# Designing a minibinder for a putative Se/S carrier domain

A methionine near the end of the target's N-terminal helix lies in the middle of this site, surrounded by side chains from both helices of the starting binder. The target is a bacterial putative Se/S carrier protein-like domain-containing protein, and the binder has 77 residues. Every structure here is computed, and each change in binding reflects how a structure prediction model rates the variant's interface, with nothing measured.

Target sequence: MKFERYIYLMVRDGLIIFNSVHKVMSAEKYLKSCGVNAKVMPVPRQLSSDCGLALVFPLDELEVTRTVLAEPEYAEHSLYALEAGGEYRLMR

Starting binder: NPAYSYNRAYLSNKEMIAVFKELLRDLKKKGKDSDREELEKFLKVLESQEEFYASNAELDKTLKEVIKLLKEIIANQ

Folding the sequences together gives this model.
């Protein structure tokens, strides 16, 4: 039985916003080195009217992602979960 | 290739409930023929996602039904 389609449909996206583009780029590299499938994307307009960059990652990798975000250089961030229906919920 | 992607279609609650019910049917029909390791890996993914469905009662209930069935199938391996 193939589970990949169900995982694709049900694993929600997480979104990380930092206070600088440099942090976005360094965090992307670090998260990828830890096995997190993180990608740079524009900050959704629902969260900001300004152009900016955010990281999107799959929420089944949240535990590893939070370990990275606990490091001092990444402590200032906002973490969101994308809910069904397309709204972002601020997490911790 | 993992299904984890930042550009997935956003399913409504009703659509996602339908996906979970389809999964229940598939598990009842084919689940016992799956490798134990694949079932356990899938269970870990489902459990990691429970919190993101907890705010909608029917989604929460239906996902818990999927998890319960999957655990029963694994236990009967």
């Amino acid at each position: 039985m193939k589970f990949e389609r169900y995982i694709y449909l049900m694993v929600r996206d997480g979104l990380i916003i930092f206070n600088s583009v440099h942090k976005v780029m360094s965090a992307e590299k670090y998260l990828k080195s830890c096995g997190v499938n993180a990608k740079v994307m524009p900050v959704p307009r629902q969260l900001s009217s300004d152009c900016g960059l955010a990281l999107v990652f799959p929420l089944d990798e949240l535990e590893v992602t939070r370990t990275v975000l606990a490091e001092p250089e990444y402590a200032e961030h906002s973490l969101y979960a994308l809910e069904a229906g397309g709204e972002y919920r601020l997490m911790r | 290739n993992p299904a984890y992607s930042y550009n997935r279609a956003y399913l409504s609650n009703k659509e996602m409930i339908a996906v979970f019910k389809e999964l229940l049917r598939d598990l009842k029909k084919k689940g016992k023929d799956s490798d134990r390791e694949e079932l356990e890996k899938f269970l870990k993914v489902l459990e990691s996602q429970e919190e993101f469905y907890a705010s909608n009662a029917e989604l929460d209930k239906t996902l818990k039904e999927v998890i319960k069935l999957l655990k029963e199938i694994i236990a009967n391996q």

That central methionine is target Met10. The binder's helices cover it along with target Phe3, Tyr6, Ile7 and Leu9, while the binder's N-terminal loop reaches toward target Asp13, Lys39, Val56 and Leu82. Each step makes replacements in the reference, the best design so far, and is judged against it.

## The loop's edge and the helical face

Step 1 is Tyr4Ser, in the binder's N-terminal loop, where the tyrosine has no consistent contact with the target. The variant scores above the starting design and becomes the reference. Ser4 only grazes target Lys39, and farther away binder Phe52 gains contact with target Arg12. Shedding an unused ring may let the loop settle, though the contacts offer no clear explanation.

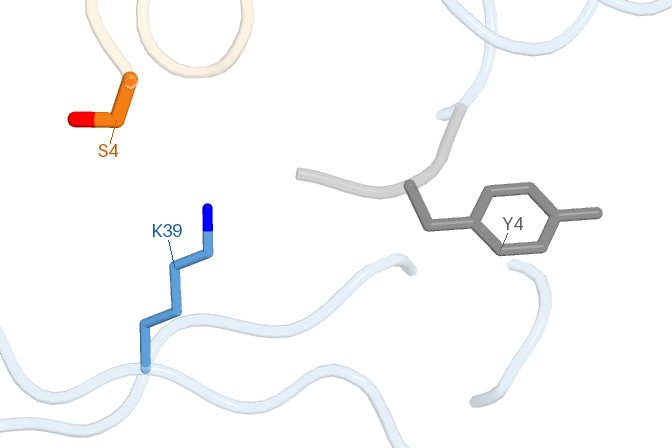
Tyr4Ser beside target Lys39, with the old binder overlaid on the new pose; in the close-ups the old side chain is gray, the new one orange and target residues blue. Only one of the repeated predictions is pictured each time, with dashes for its possible hydrogen bonds; the discussion ignores those that don't recur across predictions.

Step 2 combines Asp26Val/Phe52Leu. In helix 1, Asp26 touches target Met1 and hydrogen-bonds to target Tyr6; in helix 2, Phe52 rests against target Arg12, Leu59, Ala81 and Met91. Predicted binding is far weaker. Valine cannot make the hydrogen bond, leucine reaches only Arg12 and Leu59, and the binder moves on the target. Either loss could be responsible.

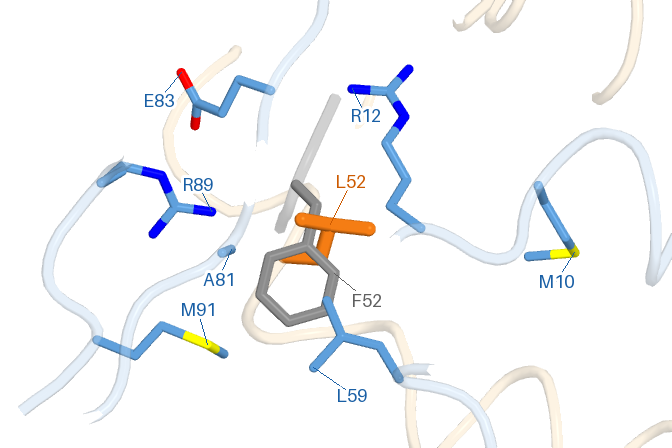
Phe52Leu among target Arg12, Leu59, Ala81 and Met91.

Step 3, Gln49Asn, shortens a helix 2 side chain that lies against target Met10 and Val11 and hydrogen-bonds to the backbone of target Arg12. This is expected to reduce affinity sharply. Asn49 merely brushes its neighbors, and the bond is gone. The amide is the same but sits one carbon closer to the helix, so reach probably matters here.

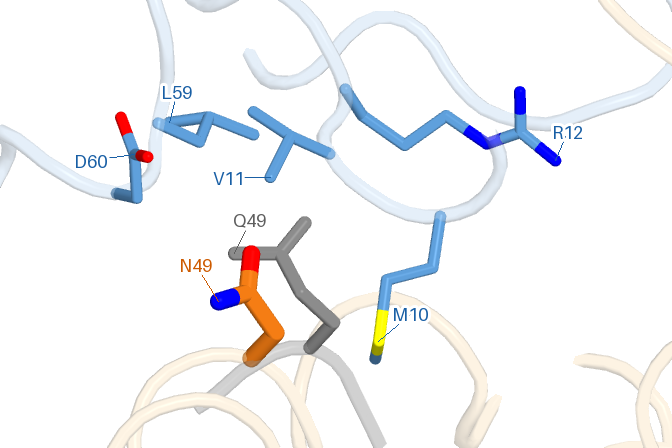
Gln49Asn with target Met10, Val11, Arg12, Leu59 and Asp60.

Step 4 makes Ser34Tyr/Glu37Asp. Ser34, between the binder's helices, skims target Met1 and Phe3, and Glu37 in helix 2 has no regular partner. The score is essentially unchanged, so the reference stays. Tyr34 leans on target Lys2 and Phe3 and Asp37 remains free, but binder Asp26, Leu27 and Lys30 let go of target Met1. The gains and losses may cancel.

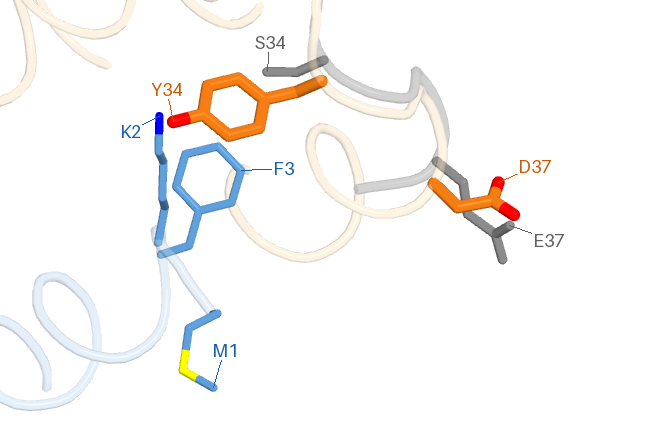
Ser34Tyr/Glu37Asp near target Met1, Lys2 and Phe3.

Step 5 is Leu23Val/Gln49Pro. Leu23 in helix 1 sits against target Tyr6, and Gln49 has its contacts with target Met10, Val11 and Arg12. The pair scores far below the reference, and the model cannot place the binder reliably. Valine has less reach than leucine, and proline tends to disrupt a helix, so both are plausible causes.

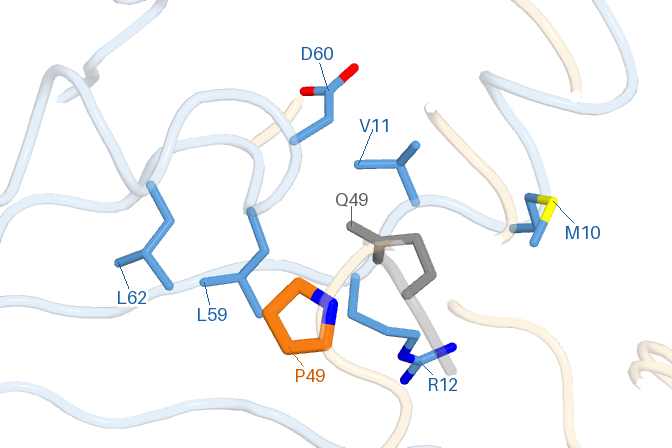
Gln49Pro overlaid on the earlier design's pose, near target Met10, Val11, Arg12 and Leu59.

Step 6, Phe42Gln/Gln49Arg, changes the same glutamine along with a helix 2 ring nestled among target Phe3, Tyr6 and Ile7. It is expected to hurt badly, and again no trustworthy binding arrangement emerges. Glutamine is a poor substitute in a nonpolar cluster, and arginine would bring positive charge near target Arg12, but the two effects cannot be separated.

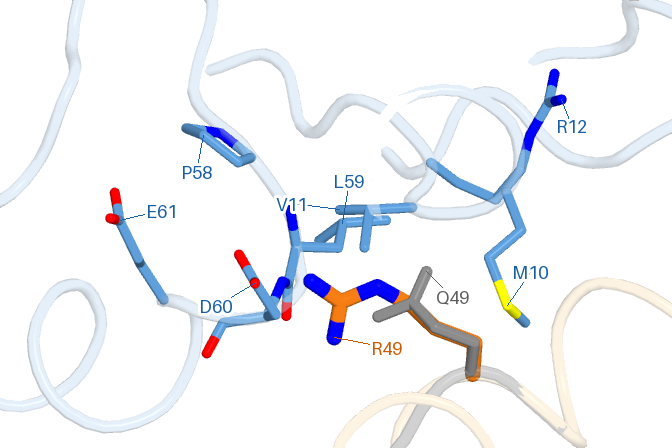
Gln49Arg overlaid on the earlier design's pose, near target Met10, Arg12, Leu59 and Asp60.

## The loop around target Asp13

Step 7 makes Ser5Ala/Asn13Asp. Binder Ser5, in the loop, has no lasting target contact, while Asn13 in helix 1 hydrogen-bonds to the backbone of target Gly85. The variant is predicted to bind more tightly and becomes the reference, carrying Ser4 forward too. Ala5 touches target Val56, and its backbone hydrogen-bonds to target Asp13 and Lys39. Binder Ser4 and Tyr6 also engage target Asp13, whereas the binder's own Asp13 has no stable partner. A better-seated loop is the likely gain, though neither replacement can take sole credit.

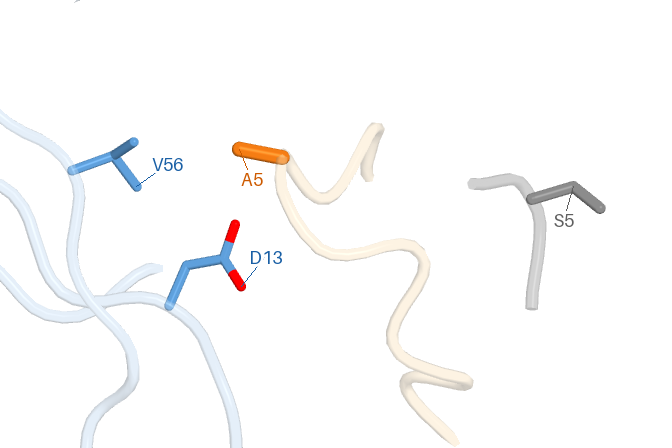
Ser5Ala with target Asp13 and Val56, the old binder overlaid on the new pose.

Step 8 is Tyr6Phe/Asp13Asn, which restores the binder's original residue 13. Binder Tyr6 lies among target Asp13, Lys39, Val56, Phe57 and Pro58, and hydrogen-bonds to the backbone at target Asn37, Val56 and Phe57. The result falls below the reference. Phe6 occupies the same pocket without those bonds, and Asn13 just brushes target Ala84. This pair alone cannot show which change matters.

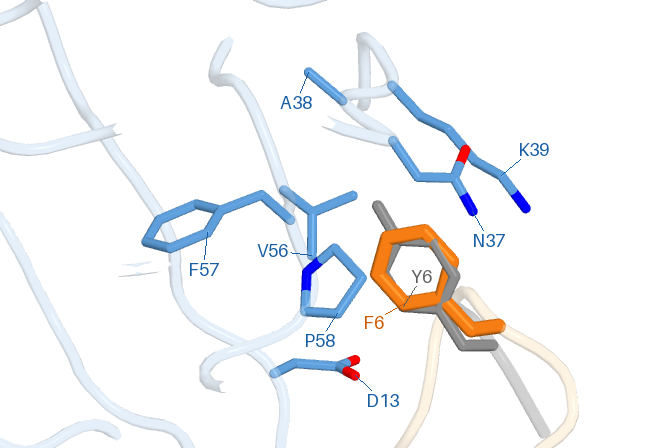
Tyr6Phe among target Asp13, Asn37, Lys39, Val56, Phe57 and Pro58.

Step 9, Tyr10His, replaces a loop residue that spans target Arg12, Leu82, Glu83 and Ala84 and hydrogen-bonds to the backbone of target Asp13 and Leu82. Affinity is expected to drop. His10 makes only glancing contacts, and binder Ala5 and Tyr6 lose their hold on target Asp13. The smaller ring seems unable to bridge this surface, which may loosen the neighboring loop.

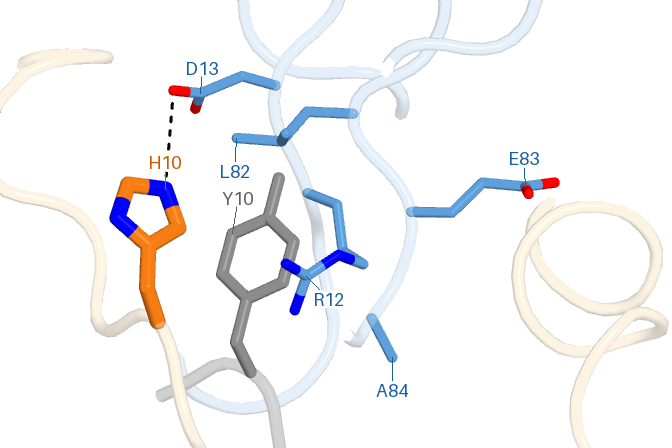
Tyr10His with target Arg12, Asp13, Leu82, Glu83 and Ala84.

Step 10 pairs Tyr6Phe/Ser34Leu, changing the binder tyrosine beside target Val56 and the serine that skims target Met1 and Phe3. It scores about level with the reference and is not kept. Phe6 again fills the pocket without hydrogen bonds, and Leu34 settles against Met1 and Phe3. Unless leucine is compensating, the hydroxyl is dispensable, which casts suspicion on Asp13Asn in step 8.

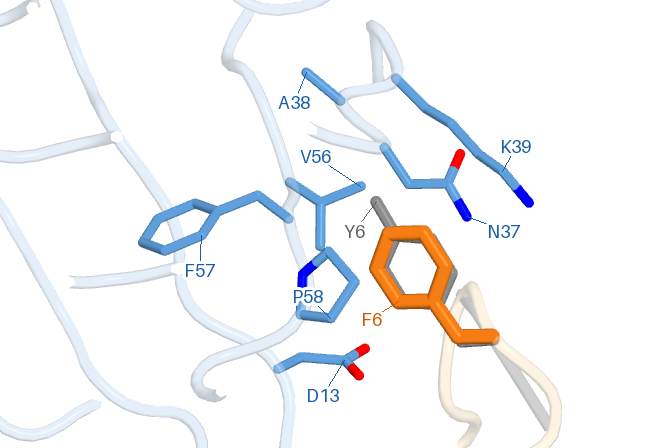
Tyr6Phe in the pocket lined by target Lys39, Val56, Phe57 and Pro58.

Step 11, Tyr6Phe/Tyr10Glu, replaces both of these loop tyrosines, one beside target Val56 and the other across target Arg12 and Leu82. The model predicts much weaker binding. Phe6 sits as before, but Glu10 finds no firm contact, even with Arg12 nearby. Since step 10 tolerates Phe6, the lost ring at position 10 is the likelier cause.

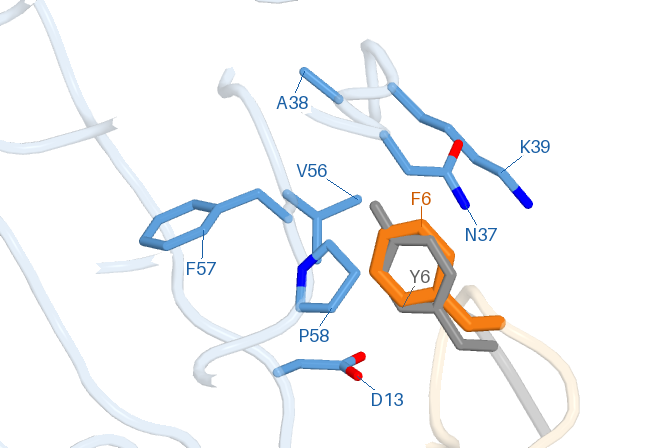
Tyr6Phe beside target Asp13, Lys39, Val56 and Pro58.

## Along the helices and their flanks

Step 12 makes Pro2Ser/Gln49Tyr. Binder Pro2 rests on target Leu82 and Ala84, and in the current reference Gln49 touches target Met10 and hydrogen-bonds to the backbone of target Leu59. The variant scores below the reference. Ser2 disengages, while Tyr49 spreads over target Met10, Val11, Arg12 and Leu59 and hydrogen-bonds to target Asp60. Binder Asn7 and Arg8 also lose contacts, so the cost may lie in the loop, in the bulkier residue 49, or in both.

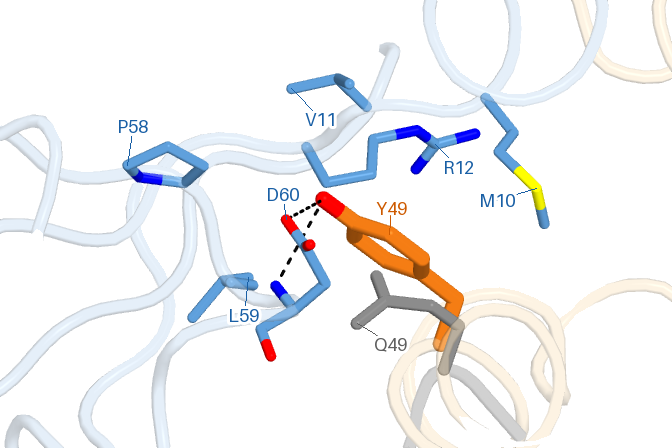
Gln49Tyr among target Met10, Val11, Arg12, Leu59 and Asp60.

Step 13 is Tyr10Lys/Leu23Arg, putting positive charges in place of the ring on target Leu82 and the leucine on target Tyr6. A large loss of affinity is predicted. Lys10 keeps none of the tyrosine's contacts. Arg23 still meets target Tyr6, but binder Asp26 loses its hydrogen bond to that residue. Both positions probably prefer an uncharged side chain, although their shares of the loss are unknown.

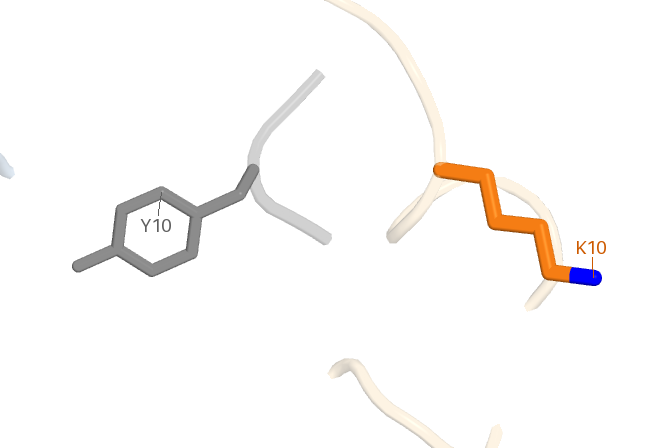
Tyr10Lys, with the old binder overlaid on the new pose and no target residue near enough to draw.

Step 14 introduces Leu27Asp/Glu38Lys. Leu27 in helix 1 covers target Met1 and Phe3, which Glu38 in helix 2 only brushes. The pair is expected to hurt. Lys38 forms a salt bridge with target Glu4, but Asp27 retains only Phe3, the binder repositions, and its Ser4 and Tyr6 part from target Asp13. The new bridge may not repay placing a carboxylate against a nonpolar patch.

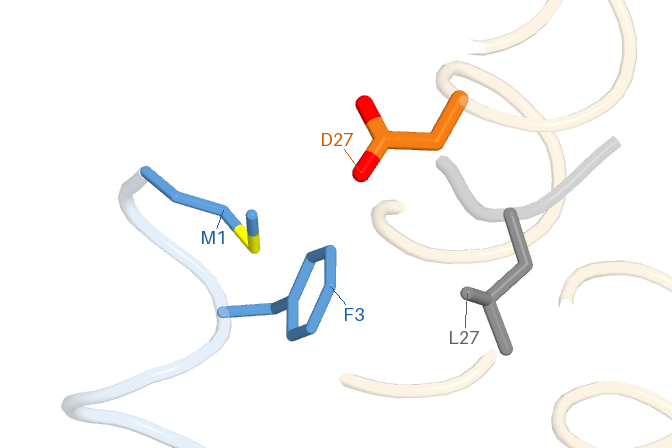
Leu27Asp near target Met1 and Phe3, the old binder overlaid on the new pose.

Step 15, Val45Ile, enlarges a helix 2 residue that touches target Ile7. Predicted binding hardly changes, and the reference stands. Ile45 has the same partner, suggesting that the extra carbon fits but finds little more to cover.

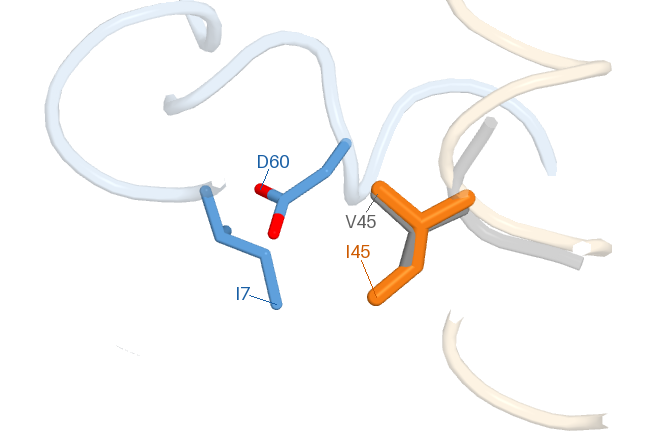
Val45Ile with target Ile7 and Asp60.

## The loop tyrosines and helix 1

Step 16 is Tyr6Leu, at the binder residue that lies beside target Val56, Phe57 and Pro58 and bonds to the target's backbone. It scores on a par with the reference, which is retained. Leu6 touches the same residues with no hydrogen bonds. As a lone replacement, it suggests that nonpolar filling is enough here, without a ring or hydroxyl.

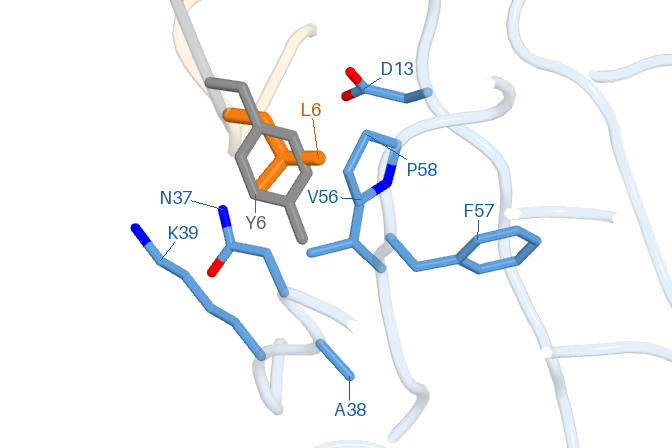
Tyr6Leu among target Asp13, Lys39, Val56, Phe57 and Pro58.

Step 17 combines Tyr10Phe/Leu23Pro, removing the hydroxyl from the ring on target Leu82 and changing the helix 1 leucine on target Tyr6. The variant is predicted to bind more weakly. Pro23 stays against target Tyr6, but Phe10 comes away from the surface and the binder sits differently. The hydroxyl may anchor the ring, though a proline within the helix could also explain the loss.

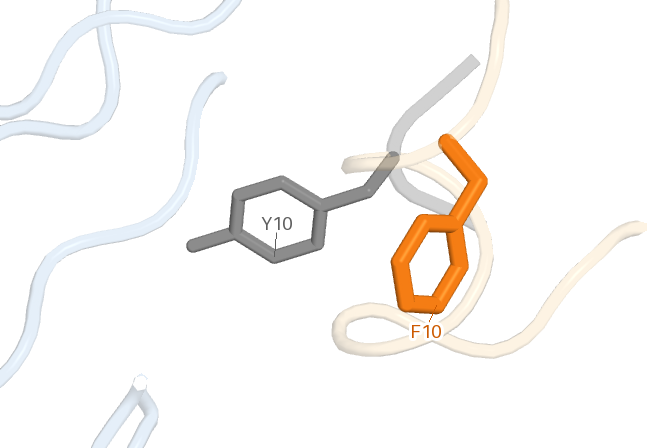
Tyr10Phe, with the old binder overlaid on the new pose and no target residue within drawing range.

Step 18, Tyr10His/Leu23Met, changes the same two residues, with their contacts around target Leu82 and on target Tyr6. This is expected to reduce affinity. Met23 preserves the leucine's contact, while His10 reaches target Leu82 and Ala84 but makes no hydrogen bonds. The outcome resembles Tyr10His alone, so histidine probably accounts for it.

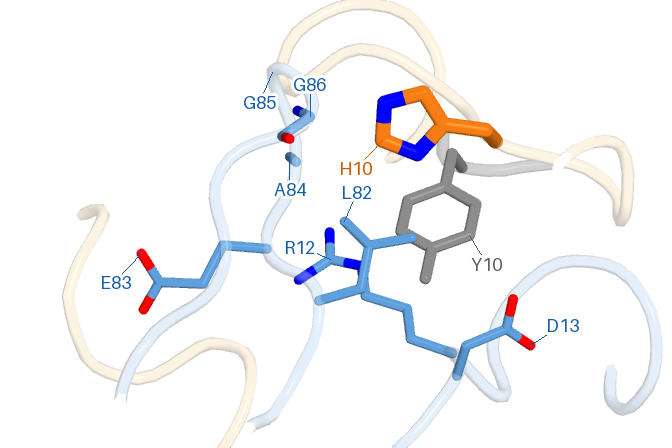
Tyr10His beside target Arg12, Leu82, Glu83 and Ala84.

## The whole interface

The best design is the reference from step 7, carrying Tyr4Ser/Ser5Ala/Asn13Asp. It scores far above the starting design, and its interface is predicted with confidence.

Final binder: NPASAYNRAYLSDKEMIAVFKELLRDLKKKGKDSDREELEKFLKVLESQEEFYASNAELDKTLKEVIKLLKEIIANQ

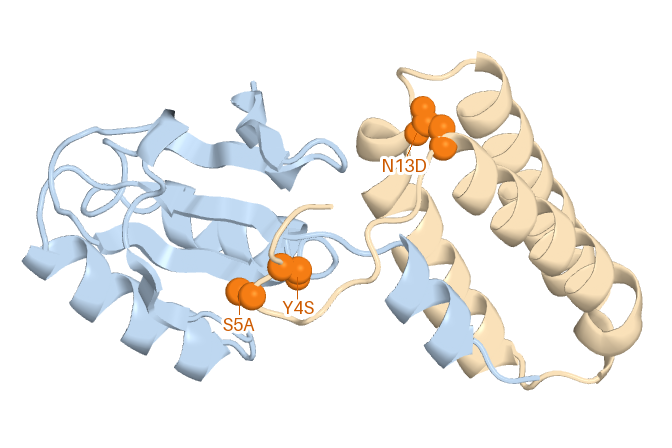
The final complex, with the target pale blue, the binder pale orange and the side chains that differ from the start as orange spheres.

The predictions favor a binder whose loop lies close around target Asp13, with small residues at positions 4 and 5. They also favor aspartate at binder position 13, although it is never changed alone and has no clear contact. Binder position 6 accepts tyrosine or leucine, and apparently phenylalanine, in the pocket by target Val56. Position 10 favors tyrosine, which can both cover the surface around target Leu82 and bond to the backbone.

On the helices, the predictions favor glutamine at position 49, long enough to reach the target's backbone beside Met10. The best design also keeps binder Leu23, Leu27 and Phe42 against the target's nonpolar N-terminal patch, Asp26 bonded to target Tyr6, and Phe52 against target Leu59 and Met91, though the evidence for these comes from paired replacements. Extra bulk at binder positions 34 and 45 brings no predicted gain. The changes to avoid, by these predictions, are shortening Gln49, shrinking or charging Tyr10, and probably putting proline in the helices or polar groups on their nonpolar face.